# Side-chain substitutions in a minibinder against MinC

The target is the septum site-determining protein MinC from Amedibacterium intestinale.

Target sequence: MVQLKIKGINGKFHVYMTSSYFEEELNELSTRLKIFTSQQEKMFSAFFHLENAAQKQIQTLFSFCREHEILIEGIDLGNCRNSKTLDIREETLLNGQSYILNEDTLLLGNIEPQAYVCCKGSLYVLGCVEGNIDLYYEDNILCASALCANVRICDSKFQNMTFFSPVKVYYEEVQLKTKSYKEEKLWVSLSQ

Starting binder sequence: MSKEFKEFFKKRKVSPKEEKIMEEAMEFILEELLEMLKKKRGASPEELKEREKKLKSLFEKSAPKGLEEMKKRFPERFKKS

Predicted complex (target, then binder):
Amino acid sequence: MVQLKIKGINGKFHVYMTSSYFEEELNELSTRLKIFTSQQEKMFSAFFHLENAAQKQIQTLFSFCREHEILIEGIDLGNCRNSKTLDIREETLLNGQSYILNEDTLLLGNIEPQAYVCCKGSLYVLGCVEGNIDLYYEDNILCASALCANVRICDSKFQNMTFFSPVKVYYEEVQLKTKSYKEEKLWVSLSQ
Amino acid sequence: MSKEFKEFFKKRKVSPKEEKIMEEAMEFILEELLEMLKKKRGASPEELKEREKKLKSLFEKSAPKGLEEMKKRFPERFKKS
């Protein structure tokens, strides 16, 4: 049974679609548009929220909306972390440069003090992380061999976060938390 | 790959402590990567073992470069207390 979700939020329609039932949901939308059009003399307009949609499905939505004269007020693709592969980079991210990483990334190199890095996935650095690190989603993590950086994950930020040993930085309860290399060794390293 | 790792250590006269620091970093990062692959991708134990071998090889190739930079940027980790 297909259940197309349409919500009215602040006087605007929000349509939620899934990749799994995409075609069935479009058919249901077509049926509901006939009812809407018969009761209203306005164009149907909506924000579309697409969960895990494939590129072909996004193109299908655009074609569908054009055919049925639907005004697309916006499209929310949801989570950009649908990467199928781990991006592996063998380089150092340099002072004065800005980097945008769109996938979970393994960096085999370092991040310099005046670099700016925005990542829409988790960032794993086998090397020294300095500079400015901005992870987009709350389920993103930063792992580094050593860290001395300004770190943001989602809406939480910590300036000059410093660890001389391997560390994971993650978001929880609207704040940044850390977990360092294994319990006993970590306590000894921190006390030194 | 492994050859490059050994050649770096010989050329740089890497101490046992420096080698341990590199091994700790590789182990920590590898563990987090394998956890992500398991949770995010639903990887089977066989897939995790295969990916672990590949990642270890990449890490061993890259570790010499990371050590040089770590000694430069974070000398406190290499001091004897």
């Amino acid at each position: 049974m297909v259940q197309l979700k349409i919500k009215g939020i602040n006087g605007k329609f929000h349509v939620y679609m899934t990749s799994s039932y995409f075609e069935e949901e479009l058919n249901e939308l077509s049926t509901r548009l006939k009812i809407f059009t018969s009761q209203q003399e306005k164009m149907f307009s909506a924000f579309f929220h697409l969960e895990n949609a494939a590129q072909k499905q996004i193109q299908t939505l655009f074609s569908f909306c054009r055919e049925h004269e639907i005004l697309i007020e916006g499209i929310d693709l949801g989570n950009c972390r649908n990467s199928k592969t781990l991006d592996i980079r063998e380089e150092t991210l340099l002072n004065g440069q800005s980097y945008i990483l769109n996938e979970d990334t393994l960096l085999l190199g370092n991040i310099e003090p005046q670099a700016y890095v925005c990542c829409k996935g988790s960032l794993y650095v086998l090397g020294c992380v300095e500079g400015n690190i901005d992870l987009y989603y709350e389920d993103n993590i930063l792992c580094a061999s050593a860290l001395c950086a300004n770190v943001r994950i989602c809406d939480s930020k910590f300036q000059n976060m410093t660890f001389f040993s391997p560390v994971k930085v993650y978001y929880e309860e609207v704040q940044l938390k850390t977990k360092s290399y294994k319990e006993e060794k970590l306590w000894v390293s921190l006390s030194q | 790959m492994s050859k490059e790792f050994k050649e770096f250590f010989k050329k740089r006269k890497v101490s046992p402590k420096e080698e341990k620091i590199m091994e700790e970093a590789m182990e920590f990062i590898l563990e987090e990567l394998l956890e992500m692959l398991k949770k995010k991708r639903g990887a089977s134990p066989e897939e995790l073992k295969e990916r672990e071998k590949k990642l270890k090889s990449l890490f061993e190739k890259s570790a010499p470069k990371g050590l040089e930079e770590m000694k430069k940027r974070f000398p406190e980790r290499f001091k004897k207390s």

All structures and effects on binding described here are computed, not measured.

## F74→A

Replacing binder F74 with alanine is predicted to diminish binding. From the loop after helix 3, the phenylalanine lies against target C128, A146, L147, C148 and F164, whereas alanine reaches only F164. This largely nonpolar patch probably needs a bulky side chain to cover it. The starting sequence remains the working design.

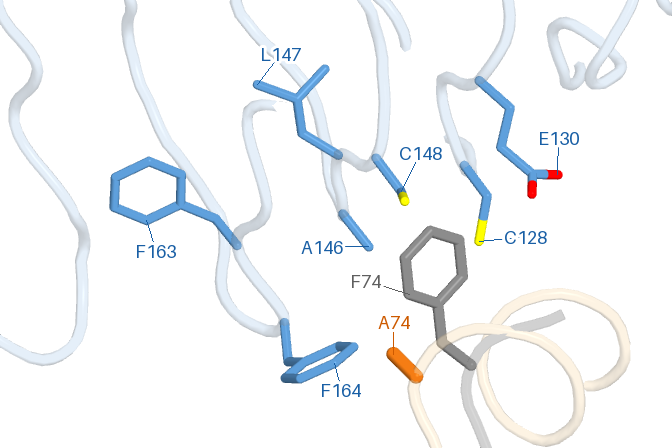
F74→A, with the old side chain in gray, the new one in orange and target residues in blue, including C128, A146, L147, C148 and F164. The close-ups each come from a single predicted structure, whose polar contacts are dashed; the description keeps to bonds found in a majority of the models.

## E24→V

The design with E24→V in helix 2 ranks lower and is set aside. Valine keeps the glutamate's contact with target Y181 and adds target L186, but elsewhere binder F74 loses target C148 and binder R77 loses target S165. Those losses may outweigh the local gain, and a β-branched residue is also generally less suited to a helix.

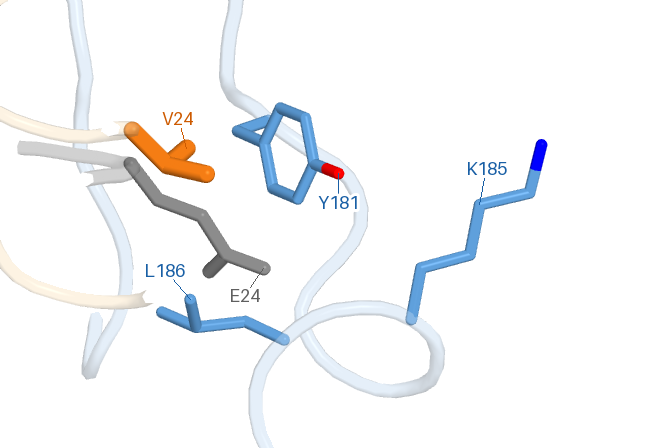
E24→V beside target Y181, K185 and L186.

## F28→Q

Glutamine at binder position 28 is expected to hurt badly. The original phenylalanine, on helix 2, nestles among target P166, V167, K168 and Y181. With glutamine the binder cannot be placed reliably, so there are no new contacts to compare. A polar amide is presumably a poor match for the rings and aliphatic surfaces here, and F28 stays.

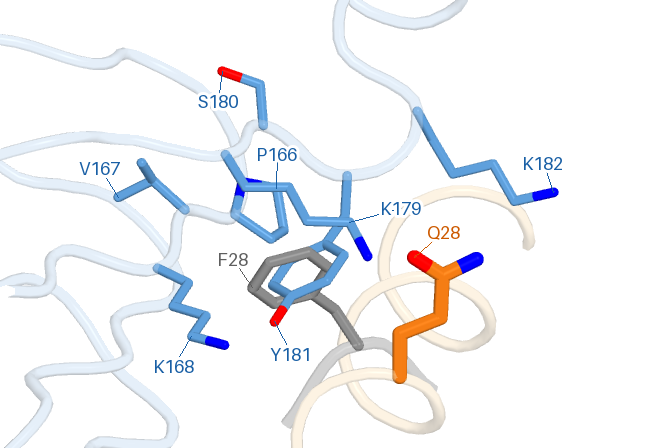
F28→Q among target residues including P166, V167, K168 and Y181.

## F28→L

Leucine at the same position also ranks lower than the working design. It still meets target P166, V167 and Y181, but not K168. Neighboring contacts rearrange: binder I29 trades target C143 and A144 for L126, while binder A25 and E32 gain target P166 and I141, respectively. Leucine costs less than glutamine, which suggests that nonpolar character does part of the job and the ring's size or shape does the rest. F28 is kept.

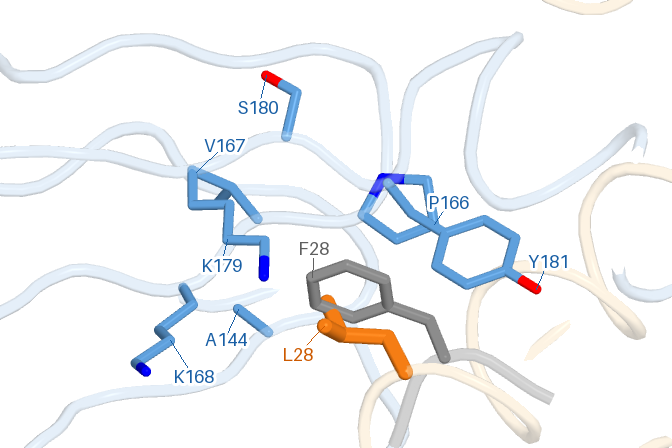
F28→L with nearby target residues, including A144, P166, V167, K168 and Y181.

## E32→A

E32→A is predicted to diminish binding sharply and is dropped. This helix 2 glutamate lies along target Y124, C143 and K168 and forms a salt bridge with the lysine. Alanine retains only Y124, the binder shifts on the target, and binder R77 loses target S165. Since charge and length disappear together, this design alone cannot say which matters.

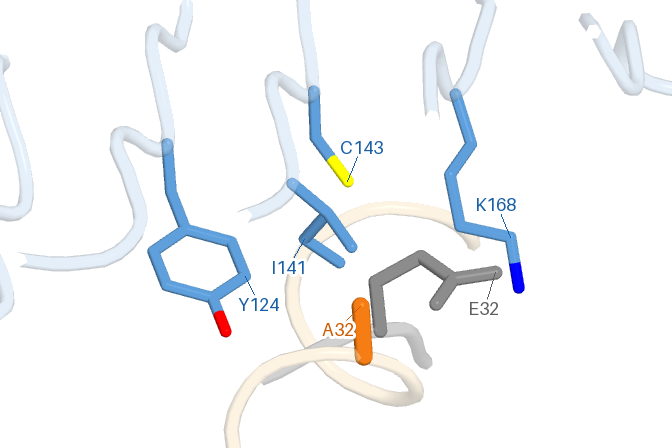
E32→A facing target Y124, I141, C143 and K168.

## E32→M

With methionine at binder position 32, the ranking is essentially unchanged. Methionine touches target Y124, C143 and K168 as glutamate does, though without the salt bridge. Elsewhere, binder R41 gains packing against target S83, and binder L58 against target L108. Set beside the alanine result, this suggests that filling the space matters more than carrying a charge. The working design keeps E32.

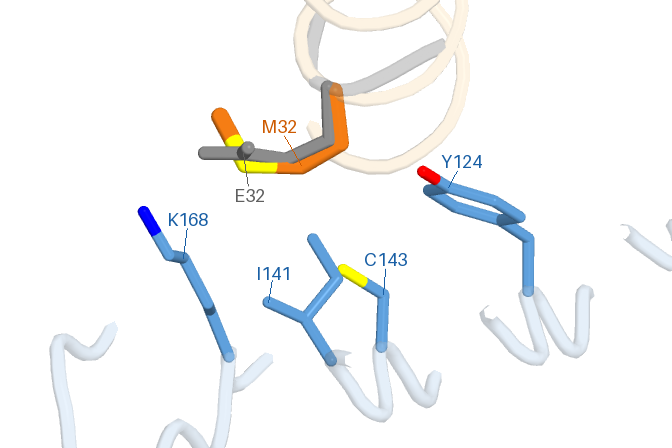
E32→M alongside target Y124, I141, C143 and K168.

## A25→N

A25→N in helix 2 is predicted to boost binding. Both alanine and asparagine rest against target S145, and no new hydrogen bond appears. The visible change is a helical turn away, where binder I29 gains target V125 and L126. The larger, polar side chain may suit the serine and seat the helix better, but the contacts do not establish a cause. N25 enters the working design.

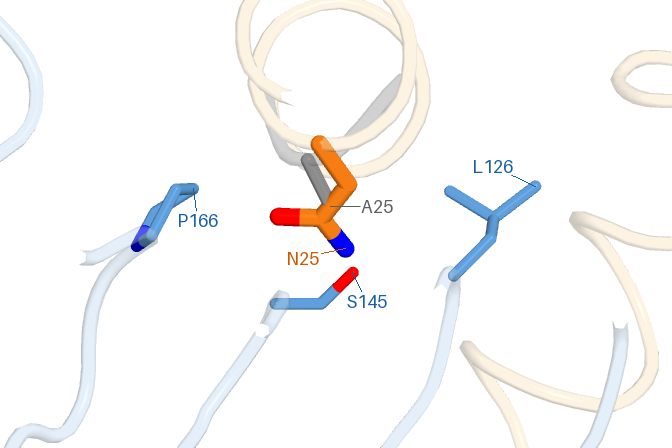
A25→N near target L126, S145 and P166.

## F59→Y

Tyrosine in place of binder F59 ranks far lower than the new working design. The phenylalanine projects from helix 3 onto target L106, L108 and L126, and the tyrosine variant has no dependable predicted placement. The only chemical difference is a hydroxyl, which may crowd the leucines or be buried without a hydrogen-bond partner. The substitution is discarded.

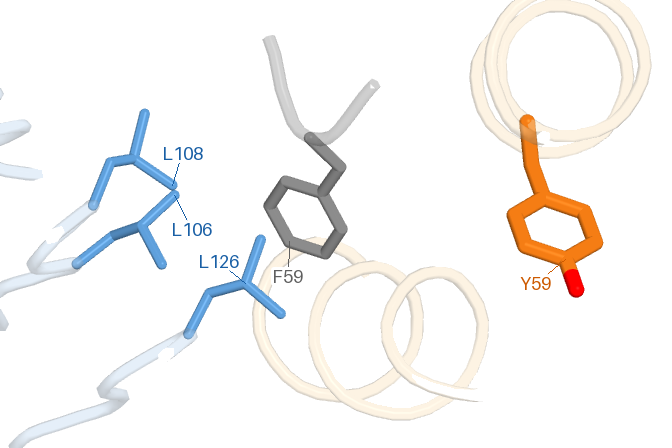
F59→Y, laid onto the earlier design's pose, with target L106, L108 and L126.

## F59→I

F59→I is likewise expected to hurt severely, and it leaves the binder's position uncertain. Isoleucine is nonpolar, so hydrophobicity alone seems insufficient for target L106, L108 and L126. Together with the tyrosine result, this points to a close fit around a flat, unsubstituted ring, which a shorter, branched side chain cannot reproduce. F59 stays.

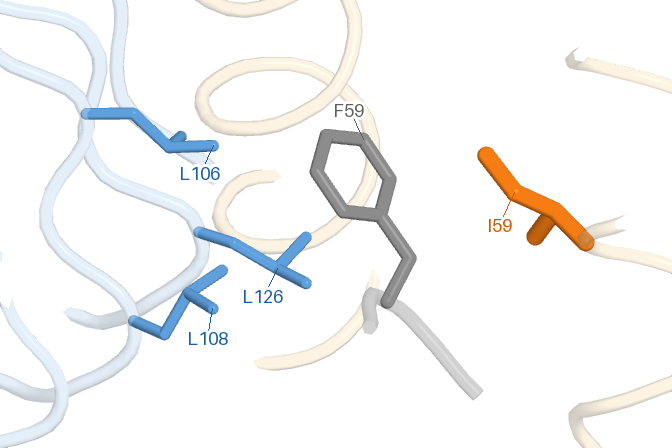
F59→I, superimposed on the earlier design's pose, beside target L106, L108 and L126.

## F28→I

The design with isoleucine at binder position 28 ranks far lower and is not carried forward. No trustworthy arrangement replaces the phenylalanine's contacts with target P166, V167, K168 and Y181. Leucine, its isomer, carries a smaller penalty, albeit in the starting sequence. Shape therefore appears to matter, with branching next to the backbone perhaps limiting reach or straining helix 2.

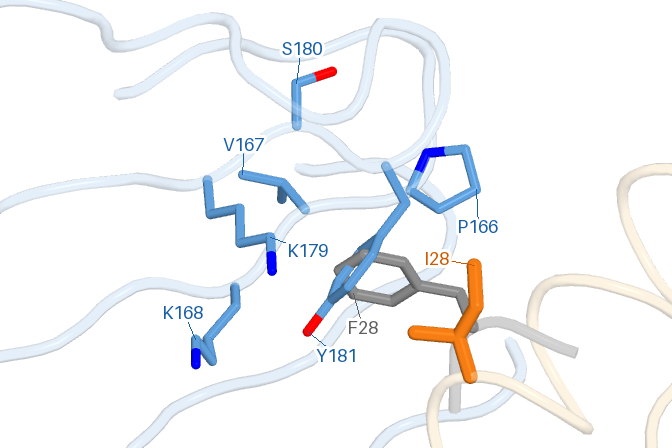
F28→I amid target residues including P166, V167, K168 and Y181.

## R51→A

R51→A makes no clear difference to predicted binding. In the working design, this helix 3 arginine leans on target K84 and hydrogen-bonds to its backbone. Alanine makes no lasting contact, and binder M36 also loses target D104. The arginine's interactions look dispensable, possibly because ordering such a flexible side chain offsets their benefit. The working design is unchanged.

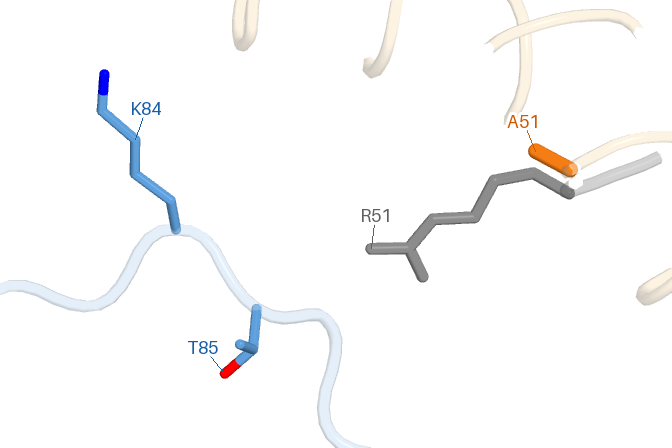
R51→A next to target K84 and T85.

## M26→W

Tryptophan at binder position 26 is predicted to diminish binding greatly. The methionine on helix 2 touches target L126, which binder I29 and F59 also contact, while the tryptophan design yields no reliable complex. A rigid indole is probably too large for a shared space that flexible methionine can adapt to. M26 is retained.

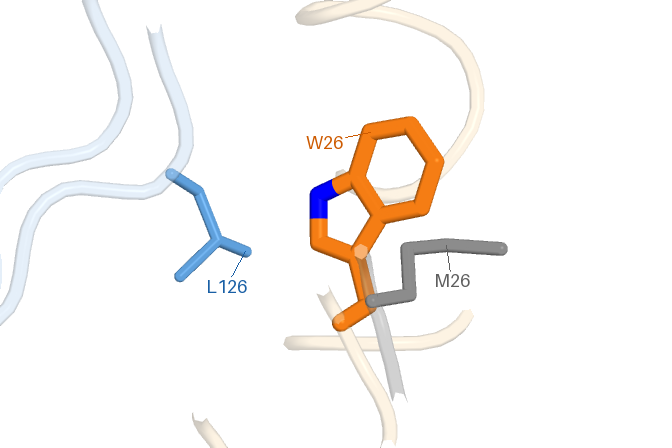
M26→W beside target L126.

## R41→Y

R41→Y in helix 2 is expected to help. In the working design, arginine touches target S83, hydrogen-bonds to the T85 backbone and forms a salt bridge with D104. Tyrosine instead lies against target K84 and T85 and hydrogen-bonds to D104, while binder M36 loses its contact with that aspartate. The ring plausibly gives this target loop a broader, firmer surface while the hydroxyl preserves a polar link. Y41 joins N25 in the working design.

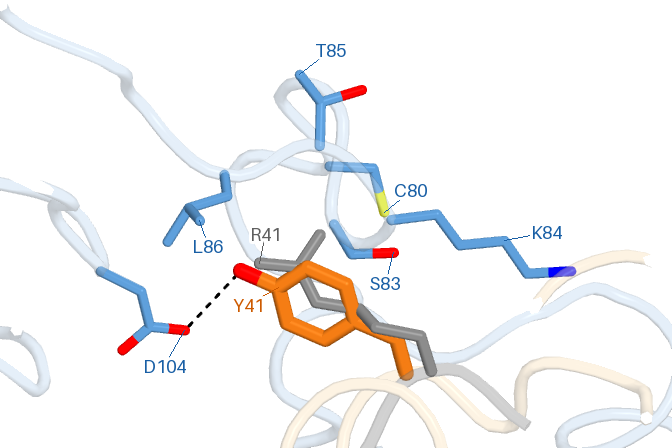
R41→Y with target residues including S83, K84, T85, L86 and D104.

## E27→L

The E27→L design ranks about level with the working design. The helix 2 glutamate hydrogen-bonds to target Y181, whereas leucine finds no consistent partner. That bond apparently adds little, perhaps because water can satisfy the same groups. E27 remains in place.

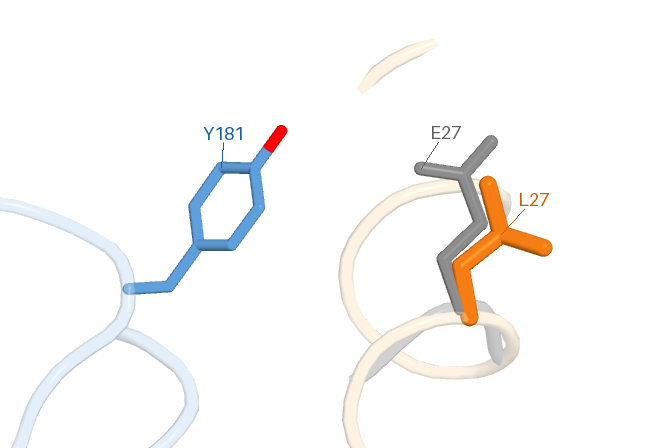
E27→L near target Y181.

## G66→L

Leucine in place of binder G66 is predicted to boost binding. Glycine makes no persistent contact from this point on helix 3, but leucine reaches target L108, G109, L126 and G127. It seems to fill unused space, extending the nonpolar packing around binder F59, and it may also stabilize the helix. The gain comes despite binder R77 losing its packing against target F164. L66 is carried forward with N25 and Y41.

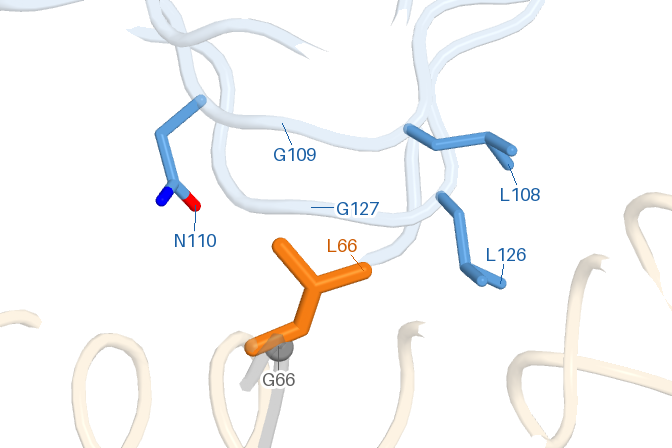
G66→L facing target L108, G109, N110, L126 and G127.

## Y41→E

Changing binder Y41 to glutamate is expected to hurt. In the working design, tyrosine now lies along target K84, T85 and L86 and hydrogen-bonds to D104 and to the backbones of T85 and L86. Glutamate only grazes target S83 and K84, and a new contact between binder L58 and target L108 does not compensate. Loss of the ring and its hydrogen bonds is the likely cause, perhaps with repulsion from target D104. Y41 is kept.

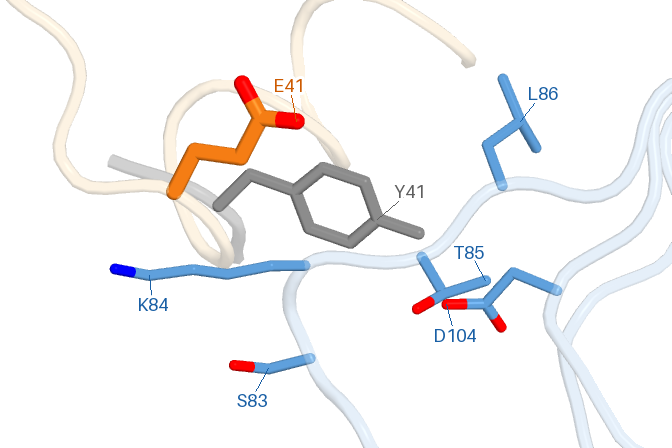
Y41→E alongside target S83, K84, T85, L86 and D104.

## A25→N / R41→Y / G66→L

The best design overall combines A25→N / R41→Y / G66→L. It ranks far higher than the starting design, and its interface is predicted with confidence.

Final binder sequence: MSKEFKEFFKKRKVSPKEEKIMEENMEFILEELLEMLKKKYGASPEELKEREKKLKSLFEKSAPKLLEEMKKRFPERFKKS

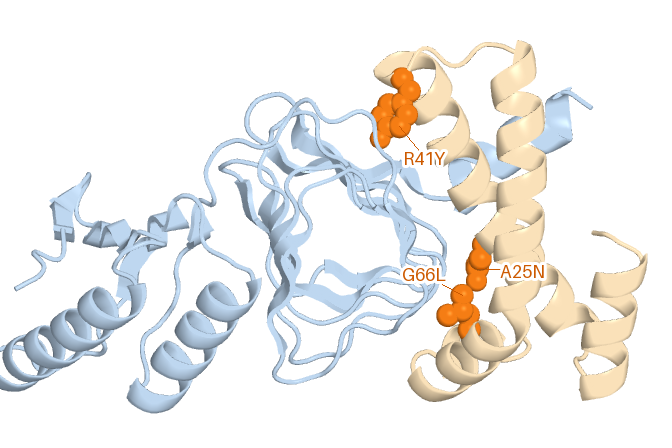
The whole final complex, with the target in pale blue, the binder in pale orange and the side chains from A25→N / R41→Y / G66→L as orange spheres.

## What MinC wants from a binder

The predictions favor closely fitted nonpolar packing from binder helices 2 and 3 and the loop that follows. Phenylalanine is preferred over every replacement tried at binder position 28, against target P166, V167, K168 and Y181, and at position 59, against target L106, L108 and L126. Leucine at binder position 66 extends the coverage of that leucine patch. Binder F74 appears to supply needed bulk near target C128 and F164, although alanine is the only comparison.

At binder position 32, the predictions favor a side chain long enough to span target Y124, C143 and K168, with glutamate and methionine serving about equally. Position 41 does best with tyrosine, which combines packing on target K84 to L86 with a hydrogen bond to target D104. Asparagine is preferred to alanine at binder position 25, beside target S145, for less certain reasons. The hydrogen bonds from binder E27 and R51 can each be given up at little predicted cost.

The changes to avoid in the binder are truncation to alanine at 32 or 74, the β-branched replacements tried at 24, 28 and 59, added polarity at 28 or 59, tryptophan's bulk at 26 and glutamate at 41. Overall, the predictions favor keeping the phenylalanine anchors intact and adding well-fitted surface where the target leaves room.